The target was a DUF1871 domain-containing protein from Bacillaceae.

Target sequence: MEGSSSVSMQRKKEIVNKIINDWDPMGLIAMGAREDRYIVEIEQIVDGLYQTDTVDEFAARIKLCLDYSFSTDFSSITCLQVAVLIWEEVNE

Starting minibinder: SKEEEEARLEKELMEEYIKLLIESPELIRRFVKESAPIIKALQEQGKTDAEILIELIEYVKEALQ

Structure prediction before any mutation:
């Protein structure tokens, strides 16, 4: 079934990639890293879109991914904002 | 208990914030980058998530007017 709600995996990866790199959570791209620096995290976040039923679950998944990858404690509110941005663009 | 009441308030505030963000996706795109250091600073000042959410909700509502 192909409608607005059936955005392809490739398109979801493009959406998440753009939003995560624009956010640049560790400032790595601003410091000169390549635009694929967050690709592992981006793929995990895309998987999270398929594994969660609500945007607040998705936000918690984003936080879990980033806290683990970078051994830090990201703001749950910032992760919620990012989750909403991704969720809305994917489910348009 | 006080902890249960605070958790309920935070959940209600989070749900209200999500609704506002859904209505304003272009606003949130700019706001995510600008608000992250502000949220961090408020947390470092000892503000609770509920207090931070109240400020963000007011900001978004004002921006939507």
């Amino acid at each position: 079934m192909e409608g607005s709600s059936s955005v392809s995996m490739q398109r979801k990866k493009e959406i998440v990639n753009k939003i995560i790199n624009d956010w640049d959570p560790m400032g790595l791209i601003a410091m000169g890293a390549r635009e694929d620096r967050y690709i592992v995290e981006i793929e995990q976040i895309v998987d999270g879109l398929y594994q969660t039923d609500t945007v607040d679950e998705f936000a918690a998944r984003i936080k879990l991914c980033l806290d683990y990858s970078f051994s830090t404690d990201f703001s749950s509110i910032t992760c919620l904002q990012v989750a909403v941005l991704i969720w809305e663009e994917v489910n348009e | 208990s006080k902890e249960e009441e605070e958790a309920r308030l935070e959940k209600e505030l989070m749900e209200e914030y999500i609704k506002l963000l859904i209505e304003s996706p272009e606003l949130i795109r700019r706001f995510v980058k600008e608000s992250a250091p502000i949220i961090k600073a408020l947390q470092e000042q000892g503000k609770t998530d509920a207090e931070i959410l109240i400020e963000l909700i007011e900001y978004v509502k004002e921006a939507l007017q």

All structures and binding outcomes here were computed, and none has been checked by experiment.

## Mutant 1: position 14

Met14→Arg, in the binder's first helix, was worth a look, because it improved predicted binding. Methionine had rested against target Leu80. Arginine kept that contact and added a salt bridge to target Asp56, while binder Val32 picked up target Trp23. Arginine probably suited the spot because its long aliphatic stem could cover the leucine while its charged tip reached the carboxylate. This mutant became the parent.

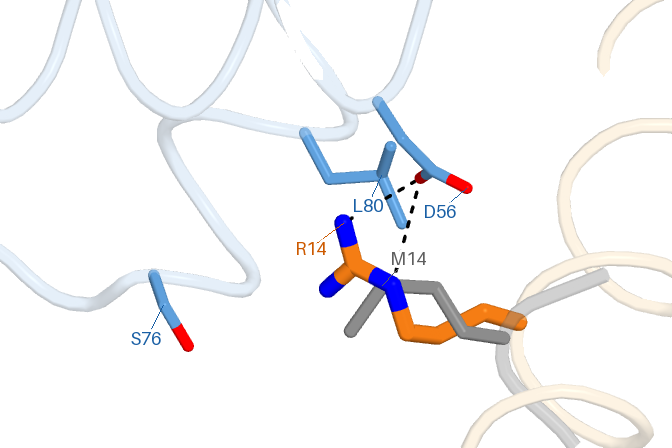
Met14→Arg near target Asp56, Ser76 and Leu80, with the old side chain in gray, the new one in orange and target residues in blue. Dashes in these pictures mark polar contacts in a single prediction; a bond that most other predictions lack is treated as absent in the text.

## Mutant 2: positions 15, 22 and 28

Checked in silico, Glu15→Arg/Ile22→Ser/Ile28→Gln looked like a downgrade. Binder position 15 had no lasting target contact with either residue. Ser22, also in helix 1, replaced packing against target Glu88 with a hydrogen bond, and Gln28 in helix 2 still lay against target Leu85. Binder Leu21 lost its contact with target Val84. Trading two isoleucines for polar residues may have loosened this nonpolar patch, although no swap was tested alone. The parent was kept.

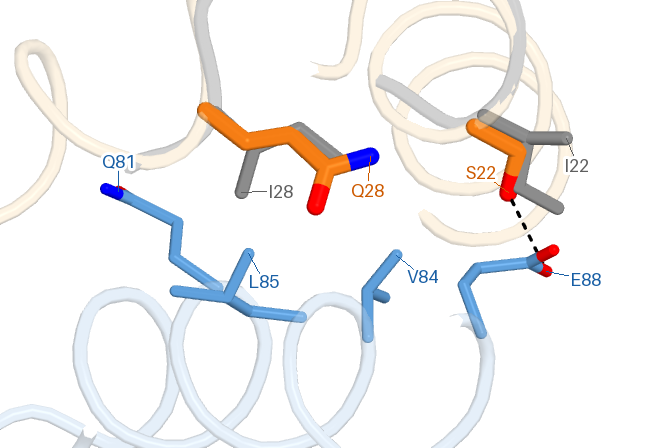
Ile28→Gln and Ile22→Ser beside target Gln81, Val84, Leu85 and Glu88.

## Mutant 3: positions 29 and 49

The predicted effect of Arg29→Gln/Asp49→Met on binding was detrimental. In binder helix 2, Arg29 had covered target Leu85 and formed a salt bridge with Glu89, despite sitting near the target's positive Lys18. Glutamine gave all this up and only grazed target Asp22. In helix 3, Met49 kept contact with target Ile77 but lost the hydrogen bond to Ser76. The missing interactions apparently outweighed new packing between binder Leu56 and target Ile77, and neither swap was retained.

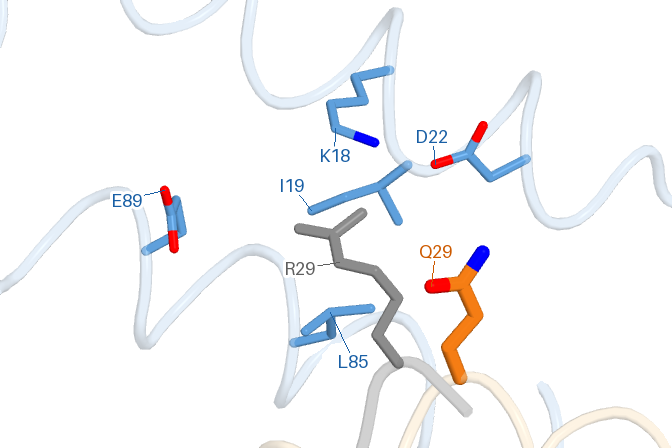
Arg29→Gln among target Lys18, Asp22, Leu85 and Glu89.

## Mutant 4: position 53

Applied to the parent, Leu53→Met was predicted to weaken binding. Both residues met target Ile77 from binder helix 3, and binder Ile28 even gained a contact with target Val84, so the contacts did not explain the decline. Methionine's greater flexibility was one possible cost. Leucine stayed.

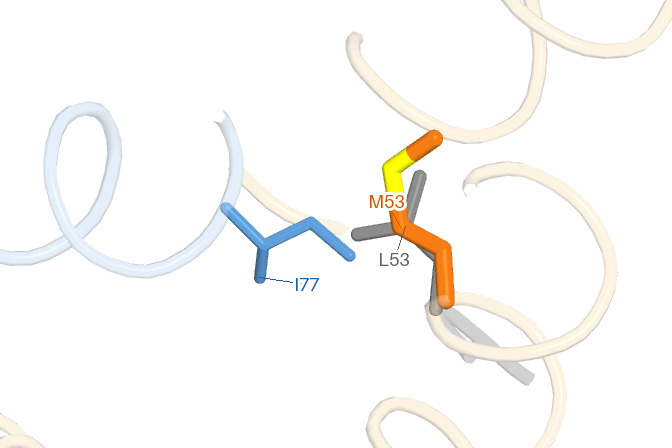
Leu53→Met next to target Ile77.

## Mutant 5: positions 21 and 32

With Leu21→Ile/Val32→Asn, the binder was expected to engage the target about as before. Ile21 in helix 1 held on to target Val84 but lost Gln81. In helix 2, Asn32 exchanged valine's packing against target Trp23, Gln81 and Val82 for a hydrogen bond to Gln81. Binder Lys33 also lost its hydrogen bond to the backbone of target Asp22. The new bond may have offset these losses, but the parent remained in place.

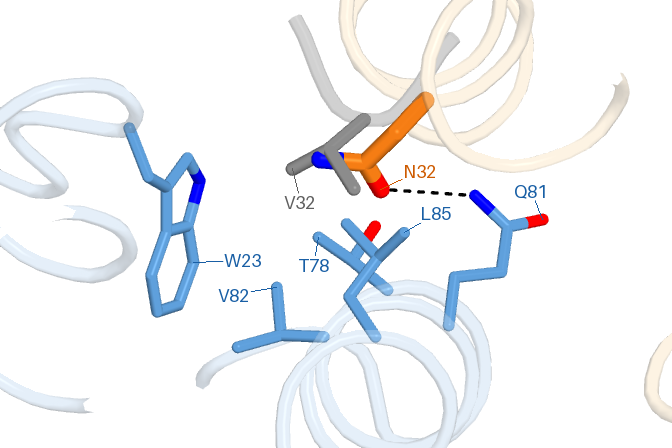
Val32→Asn amid target Trp23, Thr78, Gln81, Val82 and Leu85.

## Mutant 6: positions 21, 25 and 39

Leu21→Tyr/Pro25→Ile/Ile39→Val was likely a major setback for predicted binding. The mutant could not be placed reliably on the target, leaving its contacts unknown. In the parent, Leu21 had nestled against target Gln81 and Val84, the loop residue Pro25 had brushed target Leu85, and Ile39 in helix 2 had met target Ile77. A bulky tyrosine, an altered loop or a shorter side chain could each have contributed. All three swaps were dropped.

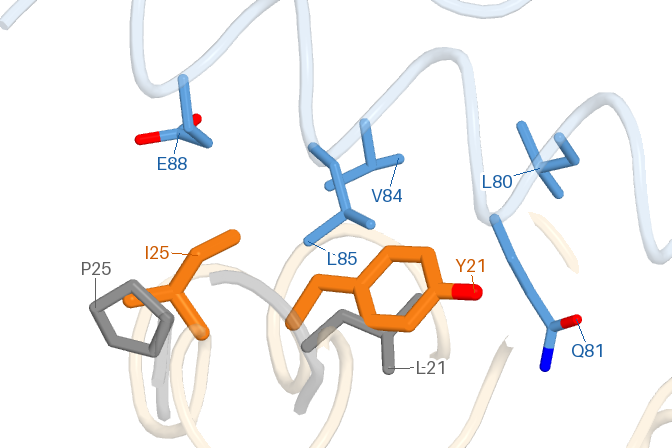
Leu21→Tyr and Pro25→Ile with target Gln81, Val84, Leu85 and Glu88.

## Mutant 7: position 43

A look at Gln43→Asn showed that it hardly moved predicted binding. Near the end of binder helix 2, either amide only skimmed target Ser75, so shortening the side chain presumably had little to disturb. The hydrogen bond from binder Lys33 to the backbone of target Asp22 disappeared at no evident cost. The parent kept glutamine.

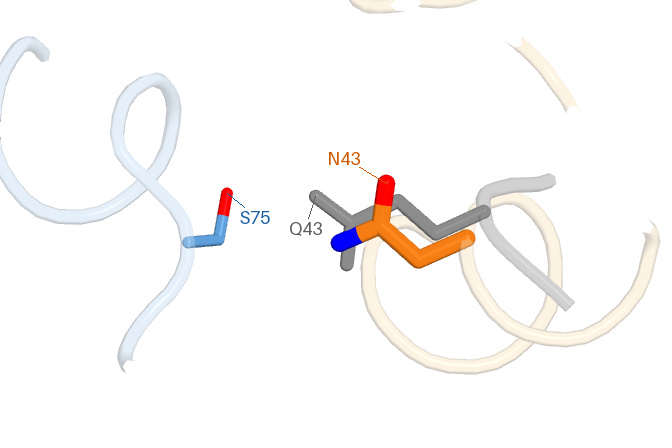
Gln43→Asn beside target Ser75.

## Mutant 8: position 36

Checked in silico, Ala36→Tyr looked like an upgrade. Alanine, in binder helix 2, had scarcely reached target Thr78, whereas tyrosine lay against target Trp23, Thr78 and Val82. The ring seemed to fill a largely nonpolar space that a methyl group had left open. Binder Gln43 also gained a hydrogen bond to target Ser75, while binder Val32 lost target Trp23 and binder Lys33 lost its bond to target Asp22. This mutant became the parent.

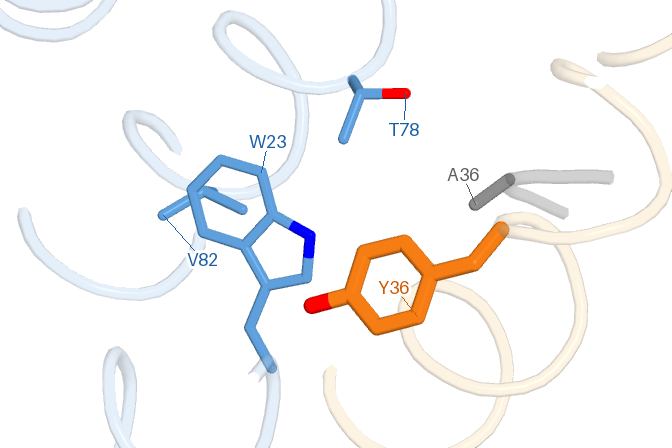
Ala36→Tyr against target Trp23, Thr78 and Val82.

## Mutant 9: positions 14 and 53

The computed effect of Arg14→Ile/Leu53→Phe on binding was strongly detrimental, and no trustworthy bound arrangement emerged. Isoleucine could not supply arginine's salt bridge to target Asp56, but the starting design had docked without it. Its branched shape beside target Leu80, or phenylalanine's bulk beside target Ile77, may therefore have mattered too. The two effects could not be separated, and the parent stood.

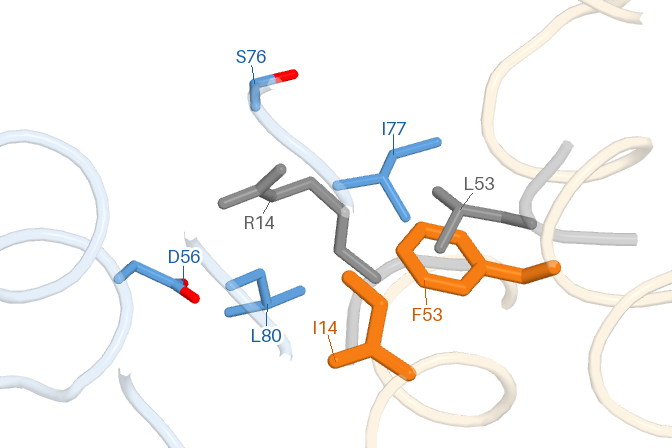
Arg14→Ile and Leu53→Phe with target Asp56, Ser76, Ile77 and Leu80.

## Mutant 10: positions 25, 35 and 52

Applied together, Pro25→Lys/Ser35→Thr/Ile52→Val were predicted to benefit binding. Binder loop position 25 had no persistent target contact before or after. Thr35 in helix 2 preserved the hydrogen bond to target Gln81, and Val52 in helix 3 still touched target Ile77. Elsewhere, binder Ile39 gained packing against target Gln81, and binder Arg29 no longer sat near target Lys18. A subtle adjustment with less charge repulsion could have explained the gain, though no single swap could be credited. All three entered the parent.

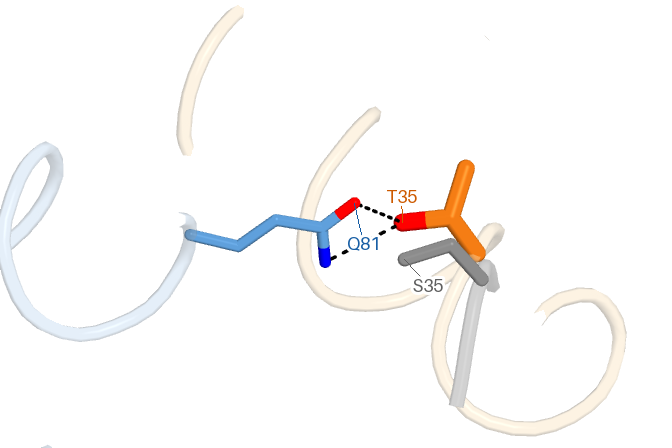
Ser35→Thr facing target Gln81.

## Mutant 11: positions 14, 29 and 32

Carrying Arg14→Tyr/Arg29→Asn/Val32→Tyr, the design was predicted to bind far less readily. Tyr14 lay against target Ile77 and Leu80 but forfeited the Asp56 salt bridge. Asn29 lost the bridge to target Glu89 and hardly reached Leu85. Tyr32 kept target Leu85, left Gln81 and hydrogen-bonded to Asp22. Binder Tyr36 also lost target Val82, and binder Asp49 its bond to target Ser76. The new contacts were apparently poor compensation for the lost charge pairs and wider disruption, and the parent was unchanged.

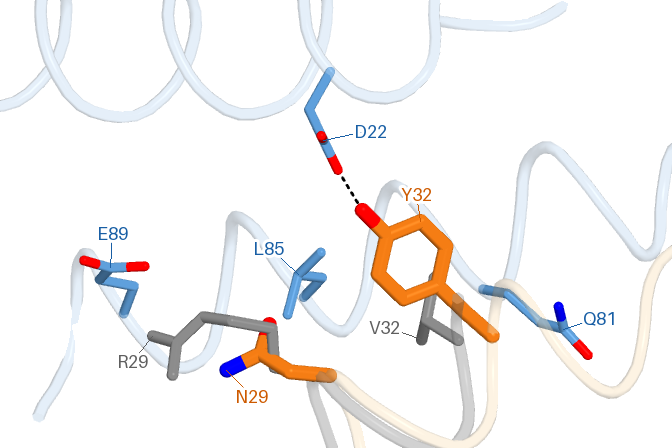
Val32→Tyr and Arg29→Asn near target Asp22, Gln81, Leu85 and Glu89.

## Mutant 12: positions 36, 39 and 53

Tyr36→Phe/Ile39→Met/Leu53→Phe was, by prediction, a large setback. Phe36 retained target Trp23 and Thr78 but lost Val82, and Met39 kept target Ile77 while trading Gln81 for Thr78. Phe53 reached target Leu80 as well as Ile77, and binder Ile28 gained target Glu88. With so much packing left, the contacts did not readily explain the size of the drop, though poorer shape matching was plausible. None of the swaps went forward.

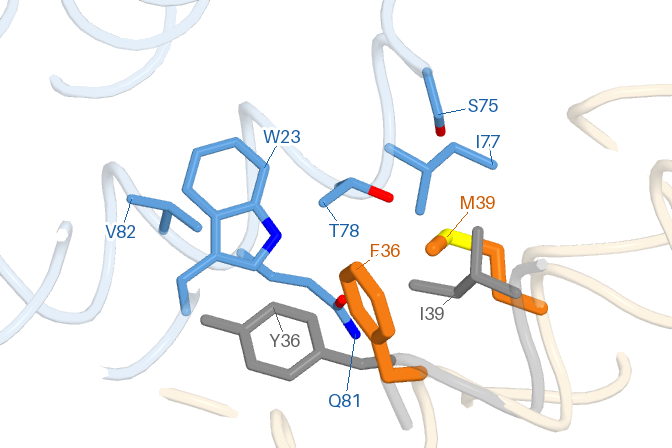
Tyr36→Phe and Ile39→Met around target Trp23, Ile77, Thr78, Gln81 and Val82.

## Mutant 13: position 21

Leu21→Pro merited a look, because it severely impaired modelled binding. Leucine had sat against target Gln81 and Val84, whereas the mutant had no dependable placement. Proline lacks the backbone amide hydrogen that a helix needs, so it probably distorted binder helix 1 besides removing leucine's packing surface. The swap was discarded.

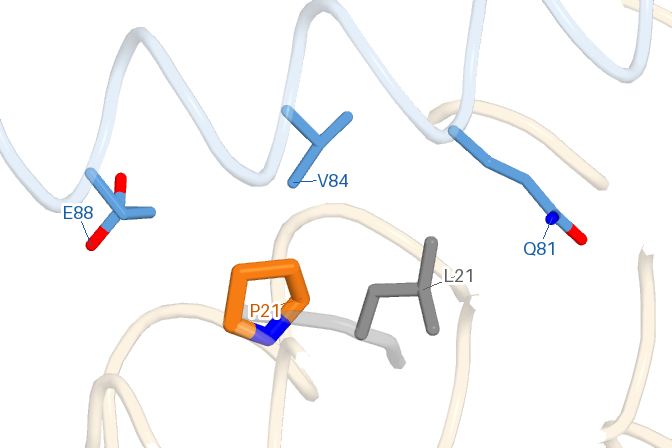
Leu21→Pro laid onto the parent's pose, with target Gln81, Val84 and Glu88.

## Mutant 14: positions 43 and 49

In silico, Gln43→Glu/Asp49→Asn looked like an upgrade. The contacts were unchanged and offered no direct explanation: binder Glu43 still hydrogen-bonded to target Ser75, and binder Asn49 still bonded to target Ser76 and touched Ile77. Together the swaps moved a negative charge from helix 3 to helix 2, which may have suited the neighboring target serines better. Both were carried into the parent.

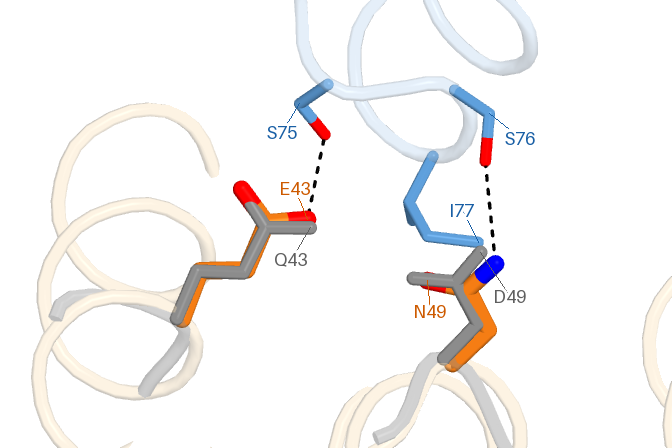
Asp49→Asn and Gln43→Glu alongside target Ser75, Ser76 and Ile77.

## Mutant 15: position 17

The effect of Tyr17→Ser on predicted binding was sharply detrimental. From binder helix 1, tyrosine had both covered target Gln81 and hydrogen-bonded to it. Serine, presumably too short, made no stable target contact. Binder Val32, Tyr36 and Ile39 lost target Leu85, Val82 and Ile77, respectively, suggesting a broader shift. A salt bridge from binder Lys25 to target Glu88 did not compensate, nor did new contacts with target Trp23 and the target's Pro25 backbone. Tyrosine stayed.

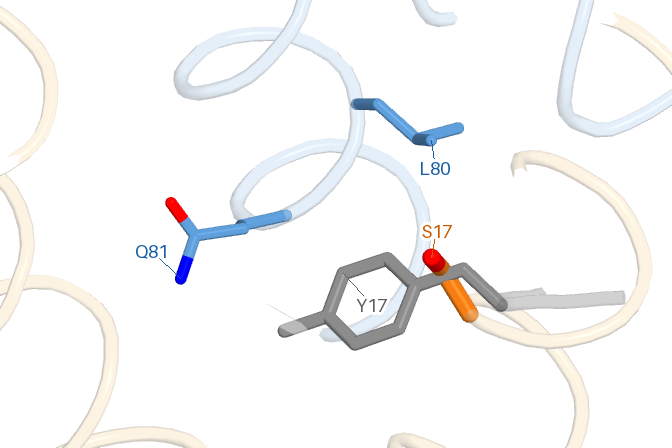
Tyr17→Ser near target Leu80 and Gln81.

## Mutant 16: position 39

Applied to the parent, Ile39→Tyr was predicted to be highly detrimental to binding. Tyrosine kept target Ile77, left Gln81, and both touched and hydrogen-bonded to Thr78. However, binder Tyr36, one helical turn away, lost its packing against target Trp23, Thr78 and Val82. The two rings probably competed for the same space, so a local gain came at a neighbor's expense. The parent was retained.

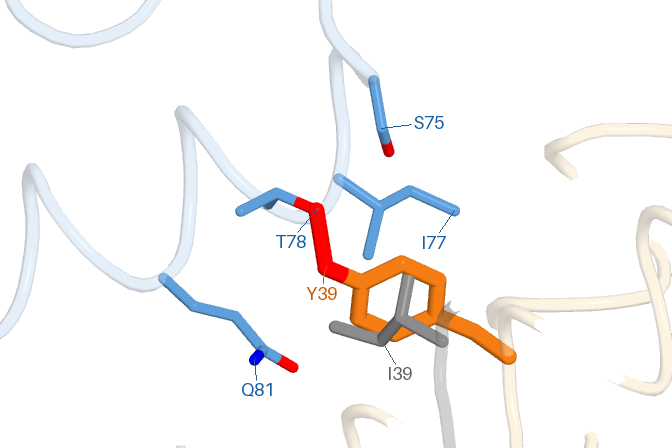
Ile39→Tyr among target Ser75, Ile77, Thr78 and Gln81.

## The resulting design and the target's preferences

Mutant 14 was the best overall, with a confidently modelled interface and far better predicted binding than the start. It carried Met14→Arg/Pro25→Lys/Ser35→Thr/Ala36→Tyr/Gln43→Glu/Asp49→Asn/Ile52→Val.

Final sequence: SKEEEEARLEKELREEYIKLLIESKELIRRFVKETYPIIKALEEQGKTNAEVLIELIEYVKEALQ

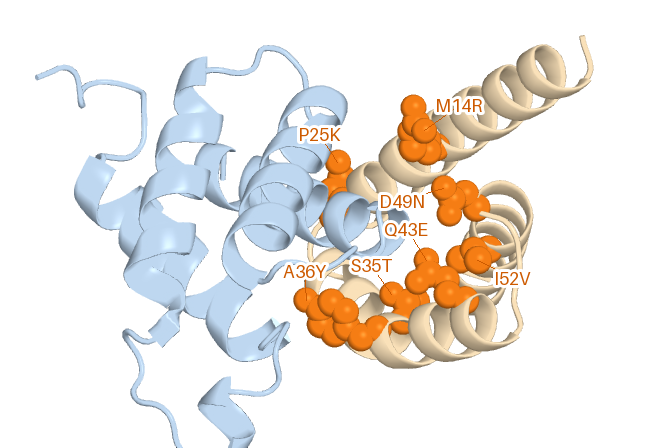
The final complex, with the target in pale blue, the binder in pale orange and side chains that differ from the start as orange spheres.

The predictions favored aliphatic side chains along the target's nonpolar helical face. Binder Ile18, Leu21, Ile28 and Val32 together covered target Val55, Leu80, Val84 and Leu85, while binder Ile39, Val52 and Leu53 gathered around target Ile77. Target Gln81 was best served by hydrogen bonds from binder Tyr17 and Thr35 amid this packing. The clearest individual gains came from a long cation at binder position 14, facing target Asp56, and a tyrosine at 36, facing target Trp23, Thr78 and Val82. At the edges, the favored design paired binder Arg29 with target Glu89, and polar residues at binder positions 43 and 49 with target Ser75 and Ser76.

The predictions argued against proline at binder position 21, a small residue at 17, methionine at 53, and a ring at 39 beside Tyr36. Combinations that removed either interface arginine, made positions 22 and 28 polar, or put phenylalanine at 53 also fared worse, although those swaps were never isolated.